# Binder mutations against a putative pterin-4-alpha-carbinolamine dehydratase

The target was a bacterial putative pterin-4-alpha-carbinolamine dehydratase.

Target sequence: MILAVCLSFSAGTPTRGSETFKDAAKLTSGQITQQLKTVPGWQLEGQQLRHTYEFENFVEAIAFVNLLVNPAESLGHHPDLMINYNRVTVSLSSHDAGGLTQKDFDLAKTISTIYQKKIN

Starting minibinder: FQIIFRFFADRDNRDARFTRAELLRRDRRSGLYFYRLTYRYRRDGDDRDGVLIAIVDPRRNNIWLRWW

A model of the two together, with the target as the first chain:
């Protein structure tokens, strides 16, 4: 019995030549160097972008993590998070591309903005 | 570990909220606890559910969050 139809694969019709999906190609070393200038405080560690944020206490660190859920879902790109007391370490990479992509830097910029608004 | 559920139930963030924390496994040798956290978020005007795995190490005071 065939219950599925072909339309189940094309939610939102991503075949419109969306720049977001096609622009998820692995960045070169030179592109990474330029993009790092746009995200001060983020460091390249292997094939990952990493930044550790520090908050007043554990509750504030968790509140920050909650603020990251919607941006990650909106971009379709999710960070790895480690919470150690009042510190949150955010690690970004694009496993499917075998390295960093523009999505990693876009999310890093968004996360940086969220942090600035939270400590405001 | 009910504290984890309270921490992730942020009432100020209407666009995302955690609705369920389910203990999946407790590894007595490592002391790690594995939770499935379910959250509600909005996309294109619709509410949707998301899941992440929380790995809690109470001895080191670490929480790893993994999306899959």
């Amino acid at each position: 019995m065939i219950l599925a139809v072909c339309l189940s694969f094309s939610a939102g019709t991503p075949t419109r030549g969306s720049e977001t999906f096609k622009d998820a190609a692995k960045l070169t070393s030179g592109q990474i160097t330029q993009q790092l200038k746009t995200v001060p405080g983020w460091q390249l560690e292997g094939q990952q972008l990493r930044h550790t944020y520090e908050f007043e206490n554990f509750v504030e660190a968790i509140a920050f993590v909650n603020l990251l859920v919607n941006p990650a879902e909106s971009l379709g790109h999710h960070p790895d998070l480690m919470i150690n007391y009042n510190r949150v370490t955010v690690s970004l990479s694009s496993h499917d591309a075998g390295g960093l992509t523009q999505k990693d830097f876009d999310l890093a910029k968004t996360i940086s903005t969220i942090y600035q608004k939270k400590i405001n | 570990f009910q504290i984890i559920f309270r921490f992730f139930a942020d009432r100020d963030n209407r666009d995302a909220r955690f609705t369920r924390a389910e203990l999946l496994r407790r590894d007595r040798r490592s002391g790690l606890y594995f939770y499935r956290l379910t959250y509600r978020y909005r996309r294109d005007g619709d509410d949707r559910d998301g899941v992440l795995i929380a790995i809690v190490d109470p001895r080191r005071n670490n929480i790893w969050l993994r999306w899959w």

All structures were computer models, and all effects on binding were predicted from them rather than measured.

## Trial 1: A16L and W64F

A16L and W64F together strengthened the modelled interaction, and this variant became the working design. On binder strand 1, L16 kept alanine's contact with target V69 and also reached N66. On strand 4, F64 lay against target D80 as well as M82, which tryptophan had already touched. Either added contact may have helped.

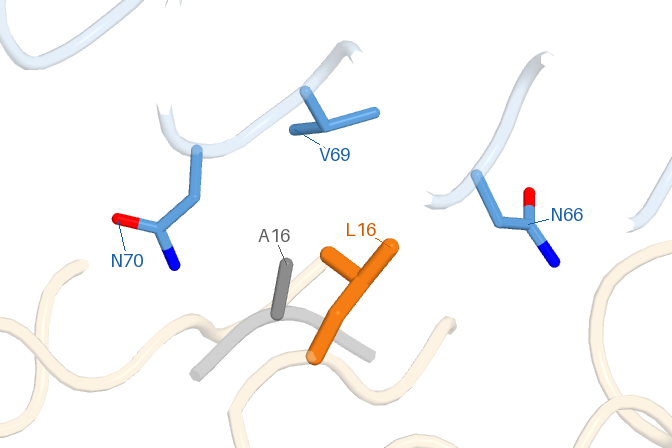
A16L near target N66, V69 and N70, with the old side chain gray, the new one orange and target residues blue. Throughout, dashed lines are the polar contacts of just the one model drawn; the text follows the consensus of the predictions, so the two can differ.

## Trial 2: F7W

F7W, in binder helix 1, scored below the working design and was dropped. Phenylalanine had rested on target F58, whereas tryptophan met I62 instead, and binder I63 lost its own contact with F58. The larger ring apparently fitted this hydrophobic patch less well.

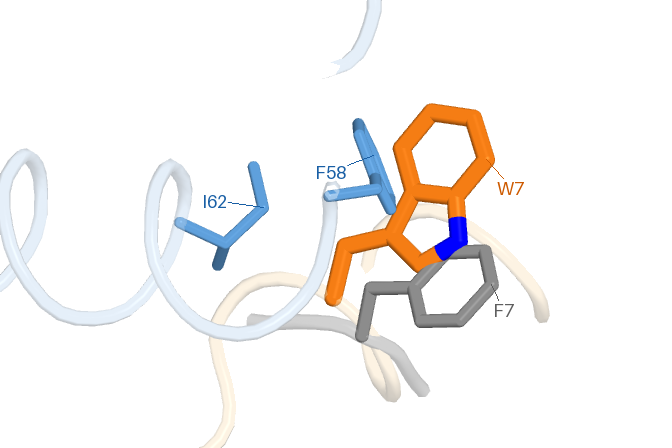
F7W beside target F58 and I62.

## Trial 3: F7T and W67F

Combining F7T with W67F gave a large predicted loss, and the pair was discarded. T7 kept target F58 and added V59 and I62. On strand 4, F67 retained target V69, H78 and P79 but gave up A72, L81 and tryptophan's hydrogen bond to E73. With some packing also gained elsewhere, the contacts did not show which mutation was responsible.

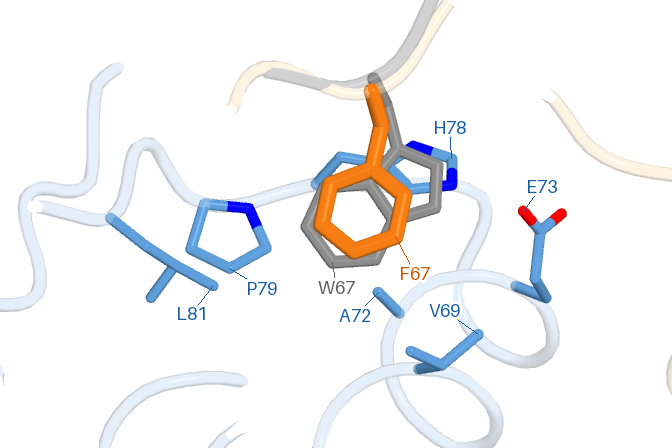
W67F among target V69, A72, E73, H78, P79 and L81.

## Trial 4: R11M and W67Q

R11M with W67Q made a far poorer predicted binder, which was not kept. R11, in helix 1, had only grazed target N66, while W67 had covered a broad patch including target V69, H78 and P79. The variant could not be placed reliably, so its contacts were unknown. Replacing the ring with a flexible amide seemed the likelier cause.

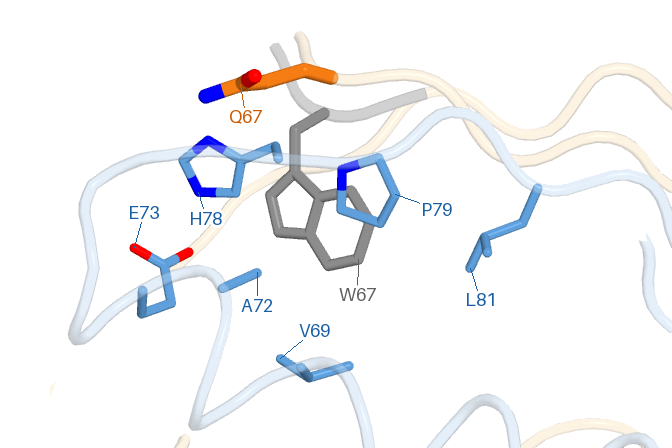
W67Q laid onto the earlier pose, with target V69, A72, E73, H78, P79 and L81.

## Trial 5: F8N, Y41H, F64R and W67T

The modelled interaction became much weaker with F8N, Y41H, F64R and W67T, and none was retained. Previously, F8 had touched target I62, Y41 target E73, F64 target D80 and M82, and W67 the patch around target P79. No dependable binding position emerged, plausibly because so much aromatic surface became polar or charged at once.

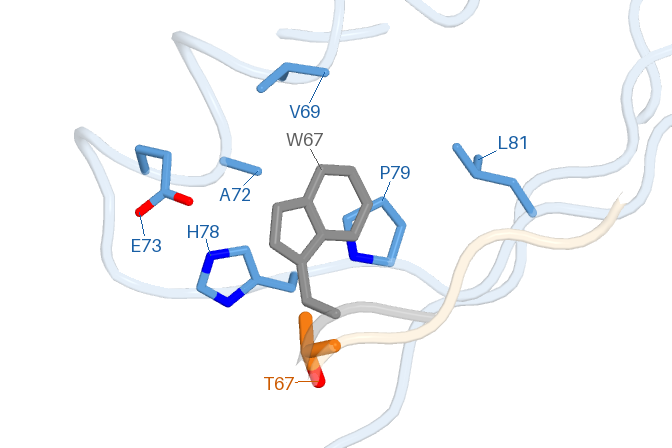
W67T superimposed on the earlier pose, with target V69, A72, E73, H78, P79 and L81.

## Trial 6: R11N, D12A, S30R and W67F

R11N, D12A, S30R and W67F produced a predicted gain, and all entered the working design. The binder shifted on the target. Where arginine had only skimmed target N66, N11 hydrogen-bonded to it through the binder backbone and packed against target A63. In the loops, A12 newly brushed target N66, while position 30 still had no steady partner.

F67 made the same reduced set of contacts as in trial 3, and packing against target I83 passed from binder I63 to L65. Phenylalanine at 67 was therefore compatible with a predicted gain, which cast suspicion on F7T in trial 3, although neither trial isolated a mutation.

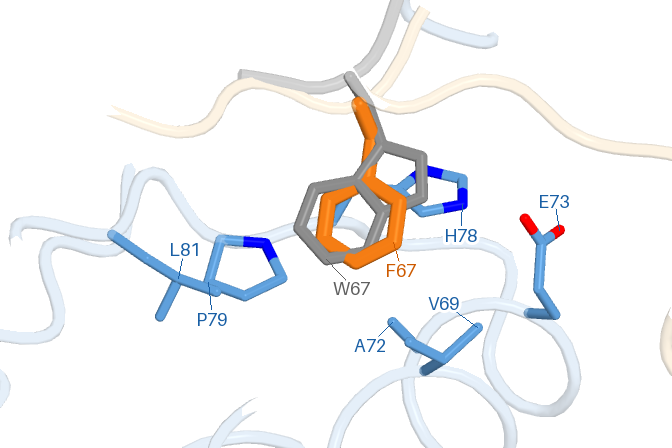
W67F with the old binder laid onto the new pose, beside target V69, A72, E73, H78, P79 and L81.

## Trial 7: I4F

I4F was predicted to be very harmful and was left out. This helix 1 position had made no lasting target contact, and the new ring only just reached target F58. Binder F7 gained target I62, but N13 lost its hydrogen bond to the target N66 backbone and L65 lost target I83. Extra bulk at the rim may have disturbed the fit further in.

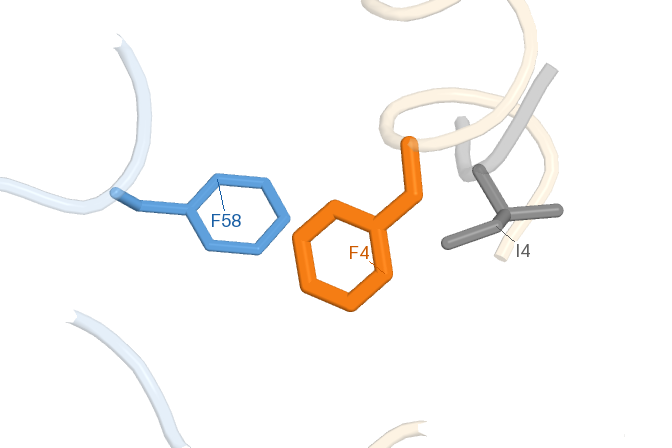
I4F next to target F58.

## Trial 8: N62E

N62E was predicted to be harmless but no improvement, so the working design kept asparagine. Both side chains lay against target M82 from strand 4. Glutamate added a hydrogen bond to target N84, while the backbone of binder R60 lost its bond to that residue, perhaps an even trade.

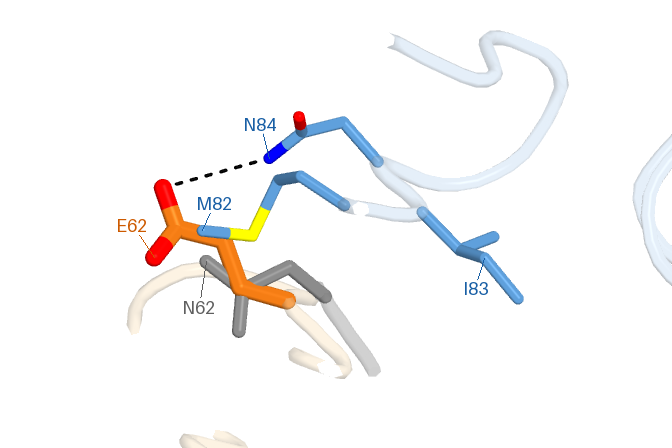
N62E alongside target M82, I83 and N84.

## Trial 9: Y39L

On its own, Y39L scored far below the working design and was rejected. From strand 2, tyrosine had packed against target V69 and hydrogen-bonded to E73. The leucine variant had no reliable modelled placement. Leucine is hydrophobic but shorter and has no hydroxyl, which suggested that the site needed tyrosine's reach, its hydrogen bond or both.

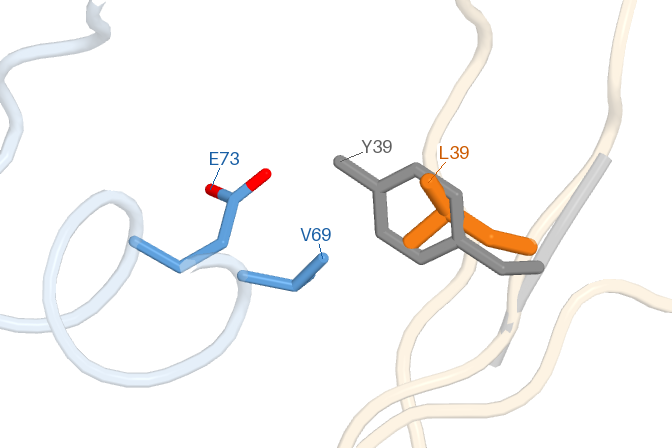
Y39L overlaid on the earlier pose, with target V69 and E73.

## Trial 10: F8S, F64M, L65V and F67T

A large predicted loss followed F8S, F64M, L65V and F67T, leaving the working design unchanged. L65 had paired its backbone with target L81, as neighbouring strands do in a sheet, and packed against target L81 and I83. The three rings had covered target I62, M82 and P79, among others. The new arrangement was uncertain, but the replacements probably left too little hydrophobic packing.

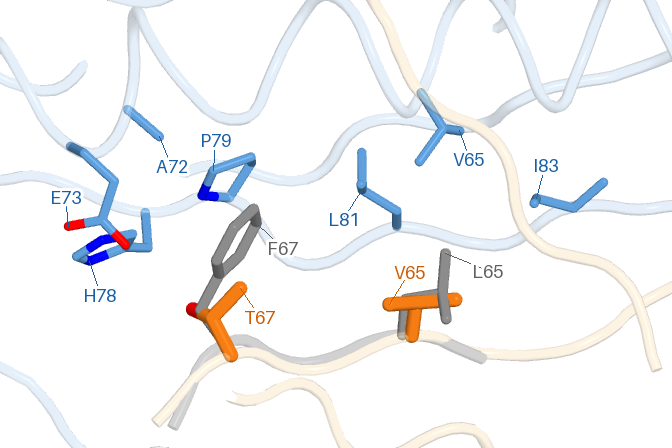
F67T and L65V laid onto the earlier pose, with target V65, A72, E73, H78, P79, L81 and I83.

## Trial 11: F8D and N61H

F8D plus N61H greatly weakened the modelled interaction, and neither was carried forward. F8 had rested on target I62, and the backbone of N61, on strand 4, had bonded to target N84 and Y85. No trustworthy complex was obtained. Histidine could in principle keep backbone bonds, so a charge beside hydrophobic I62 was the more plausible problem.

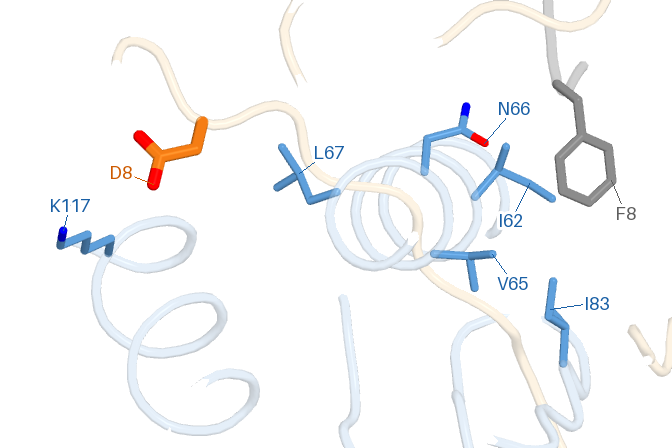
F8D placed on the earlier pose, with target I62, V65, N66, L67, I83 and K117.

## Trial 12: F8T, F34I, F67N and W68Q

The variant carrying F8T, F34I, F67N and W68Q was a much poorer predicted binder and was set aside. Its position on the target was unresolved. F34, on strand 2, and the terminal W68 had lacked steady target contacts, though they might have supported the fold. Small polar residues again replaced the rings facing target I62 and P79, a likely but unisolated cause.

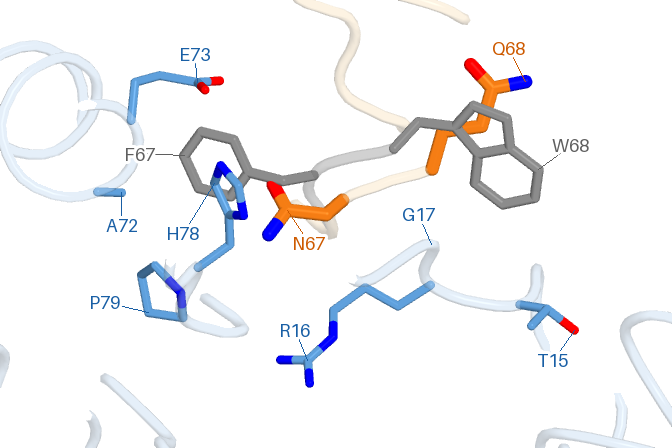
F67N and W68Q laid onto the earlier pose, with target T15, R16, G17, A72, E73, H78 and P79.

## Trial 13: F7Q and F64L

F7Q with F64L scored below the working design and was not adopted. Q7 kept target F58 and added I62, while L64 held target M82 but lost D80. Binder N13 also lost its bond to target N66. A polar amide on a hydrophobic patch, or reduced coverage by leucine, could have accounted for the result.

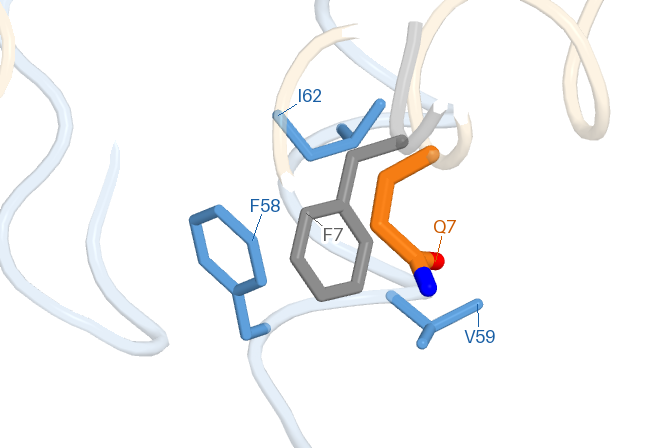
F7Q near target F58, V59 and I62.

## Trial 14: I63F

I63F, on strand 4, caused a large predicted loss and was discarded. Phenylalanine preserved the contact with target F58 and the backbone pairing with I83, and added packing against target I62 and I83. However, hydrogen bonds from binder N13 to target N66 and from binder R60 to target N84 disappeared. The ring may have acted as a wedge, gaining local contacts at the expense of the overall fit.

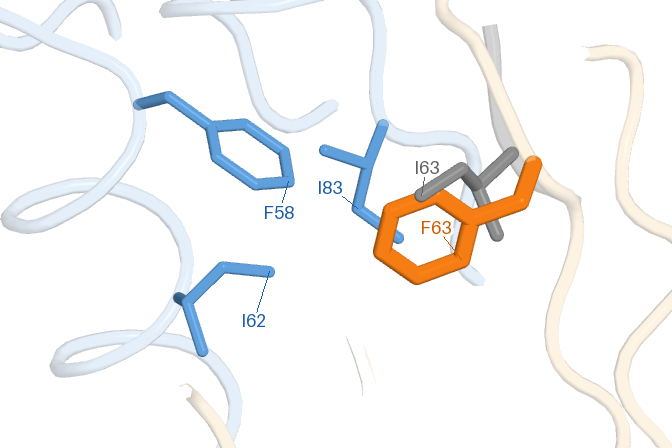
I63F among target F58, I62 and I83.

## Trial 15: N13P

N13P was predicted to be helpful and joined the working design. This loop residue exchanged its hydrogen bond to the target N66 backbone for packing against target N66 and L67, and binder D15 gained a hydrogen bond to target N70. Proline may have stiffened the loop while supplying a nonpolar surface. The N13 bond was thus replaceable, and its loss in trials 7, 13 and 14 was perhaps a symptom of poor fit.

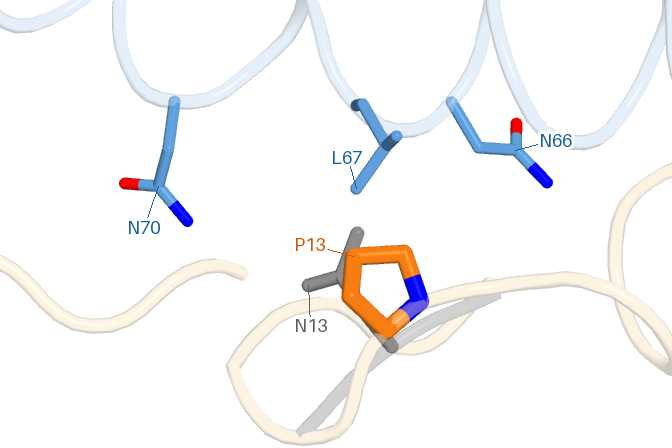
N13P beside target N66, L67 and N70.

## Trial 16: N11V, R43E, I63W and R66H

With N11V, R43E, I63W and R66H, the modelled interaction got far weaker, and the working design stood. The variant found no convincing placement, leaving several possible causes. R66H removed the arginine that formed a salt bridge with target D80, and R43E put an acid where arginine had brushed target E73 and S74. I63W added bulk where phenylalanine had already fared badly, and N11V altered the residue facing target A63 and N66.

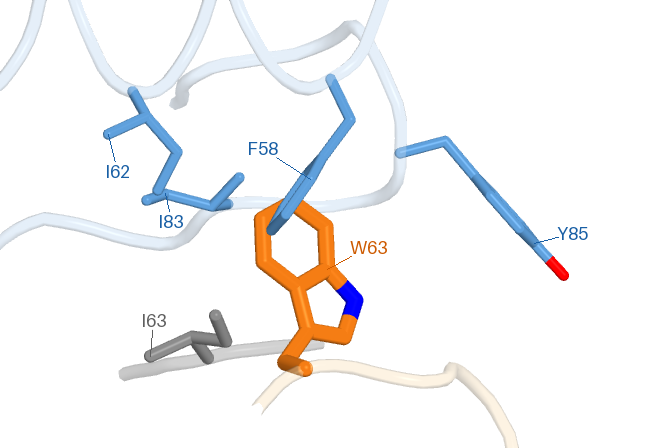
I63W overlaid on the earlier pose, with target F58, I62, I83 and Y85.

## The final design

The best design came from trial 15 and carried R11N, D12A, N13P, A16L, S30R, W64F and W67F. It was a far better predicted binder than the start, with a confidently modelled interface.

Final sequence: FQIIFRFFADNAPRDLRFTRAELLRRDRRRGLYFYRLTYRYRRDGDDRDGVLIAIVDPRRNNIFLRFW

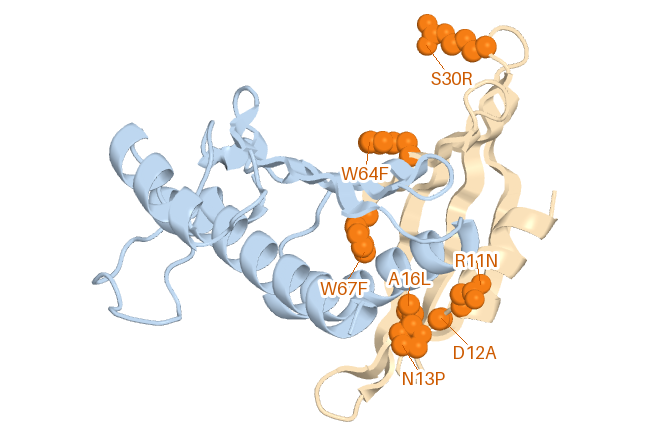
The whole final complex, with the target pale blue, the binder pale orange and side chains that differ from the start as orange spheres.

## What this target wanted from a binder

The predictions favored a binder strand paired with target L81 and I83 through the backbones of L65 and I63, both medium-sized aliphatic residues. Along that strand, the best design placed F64 over target D80 and M82, a positive R66 against target D80, and an aromatic ring at 67 over target V69, H78 and P79.

Against the target's helical face, they favored phenylalanines at binder positions 7 and 8 for target F58 and I62, tyrosine at 39 for target V69 and E73, and proline at 13 for target N66 and L67. Binder N11 and L16 added packing, though each arrived with other mutations, and D15 and Y41 supplied hydrogen bonds to target N70 and E73, respectively.

Single mutations argued against extra aromatic bulk at binder positions 4, 7 and 63, and against leucine at 39. Polar replacements at 7, 8 and 67 always accompanied predicted losses, but were tested only in combinations. Added local contacts did not by themselves make a better predicted binder.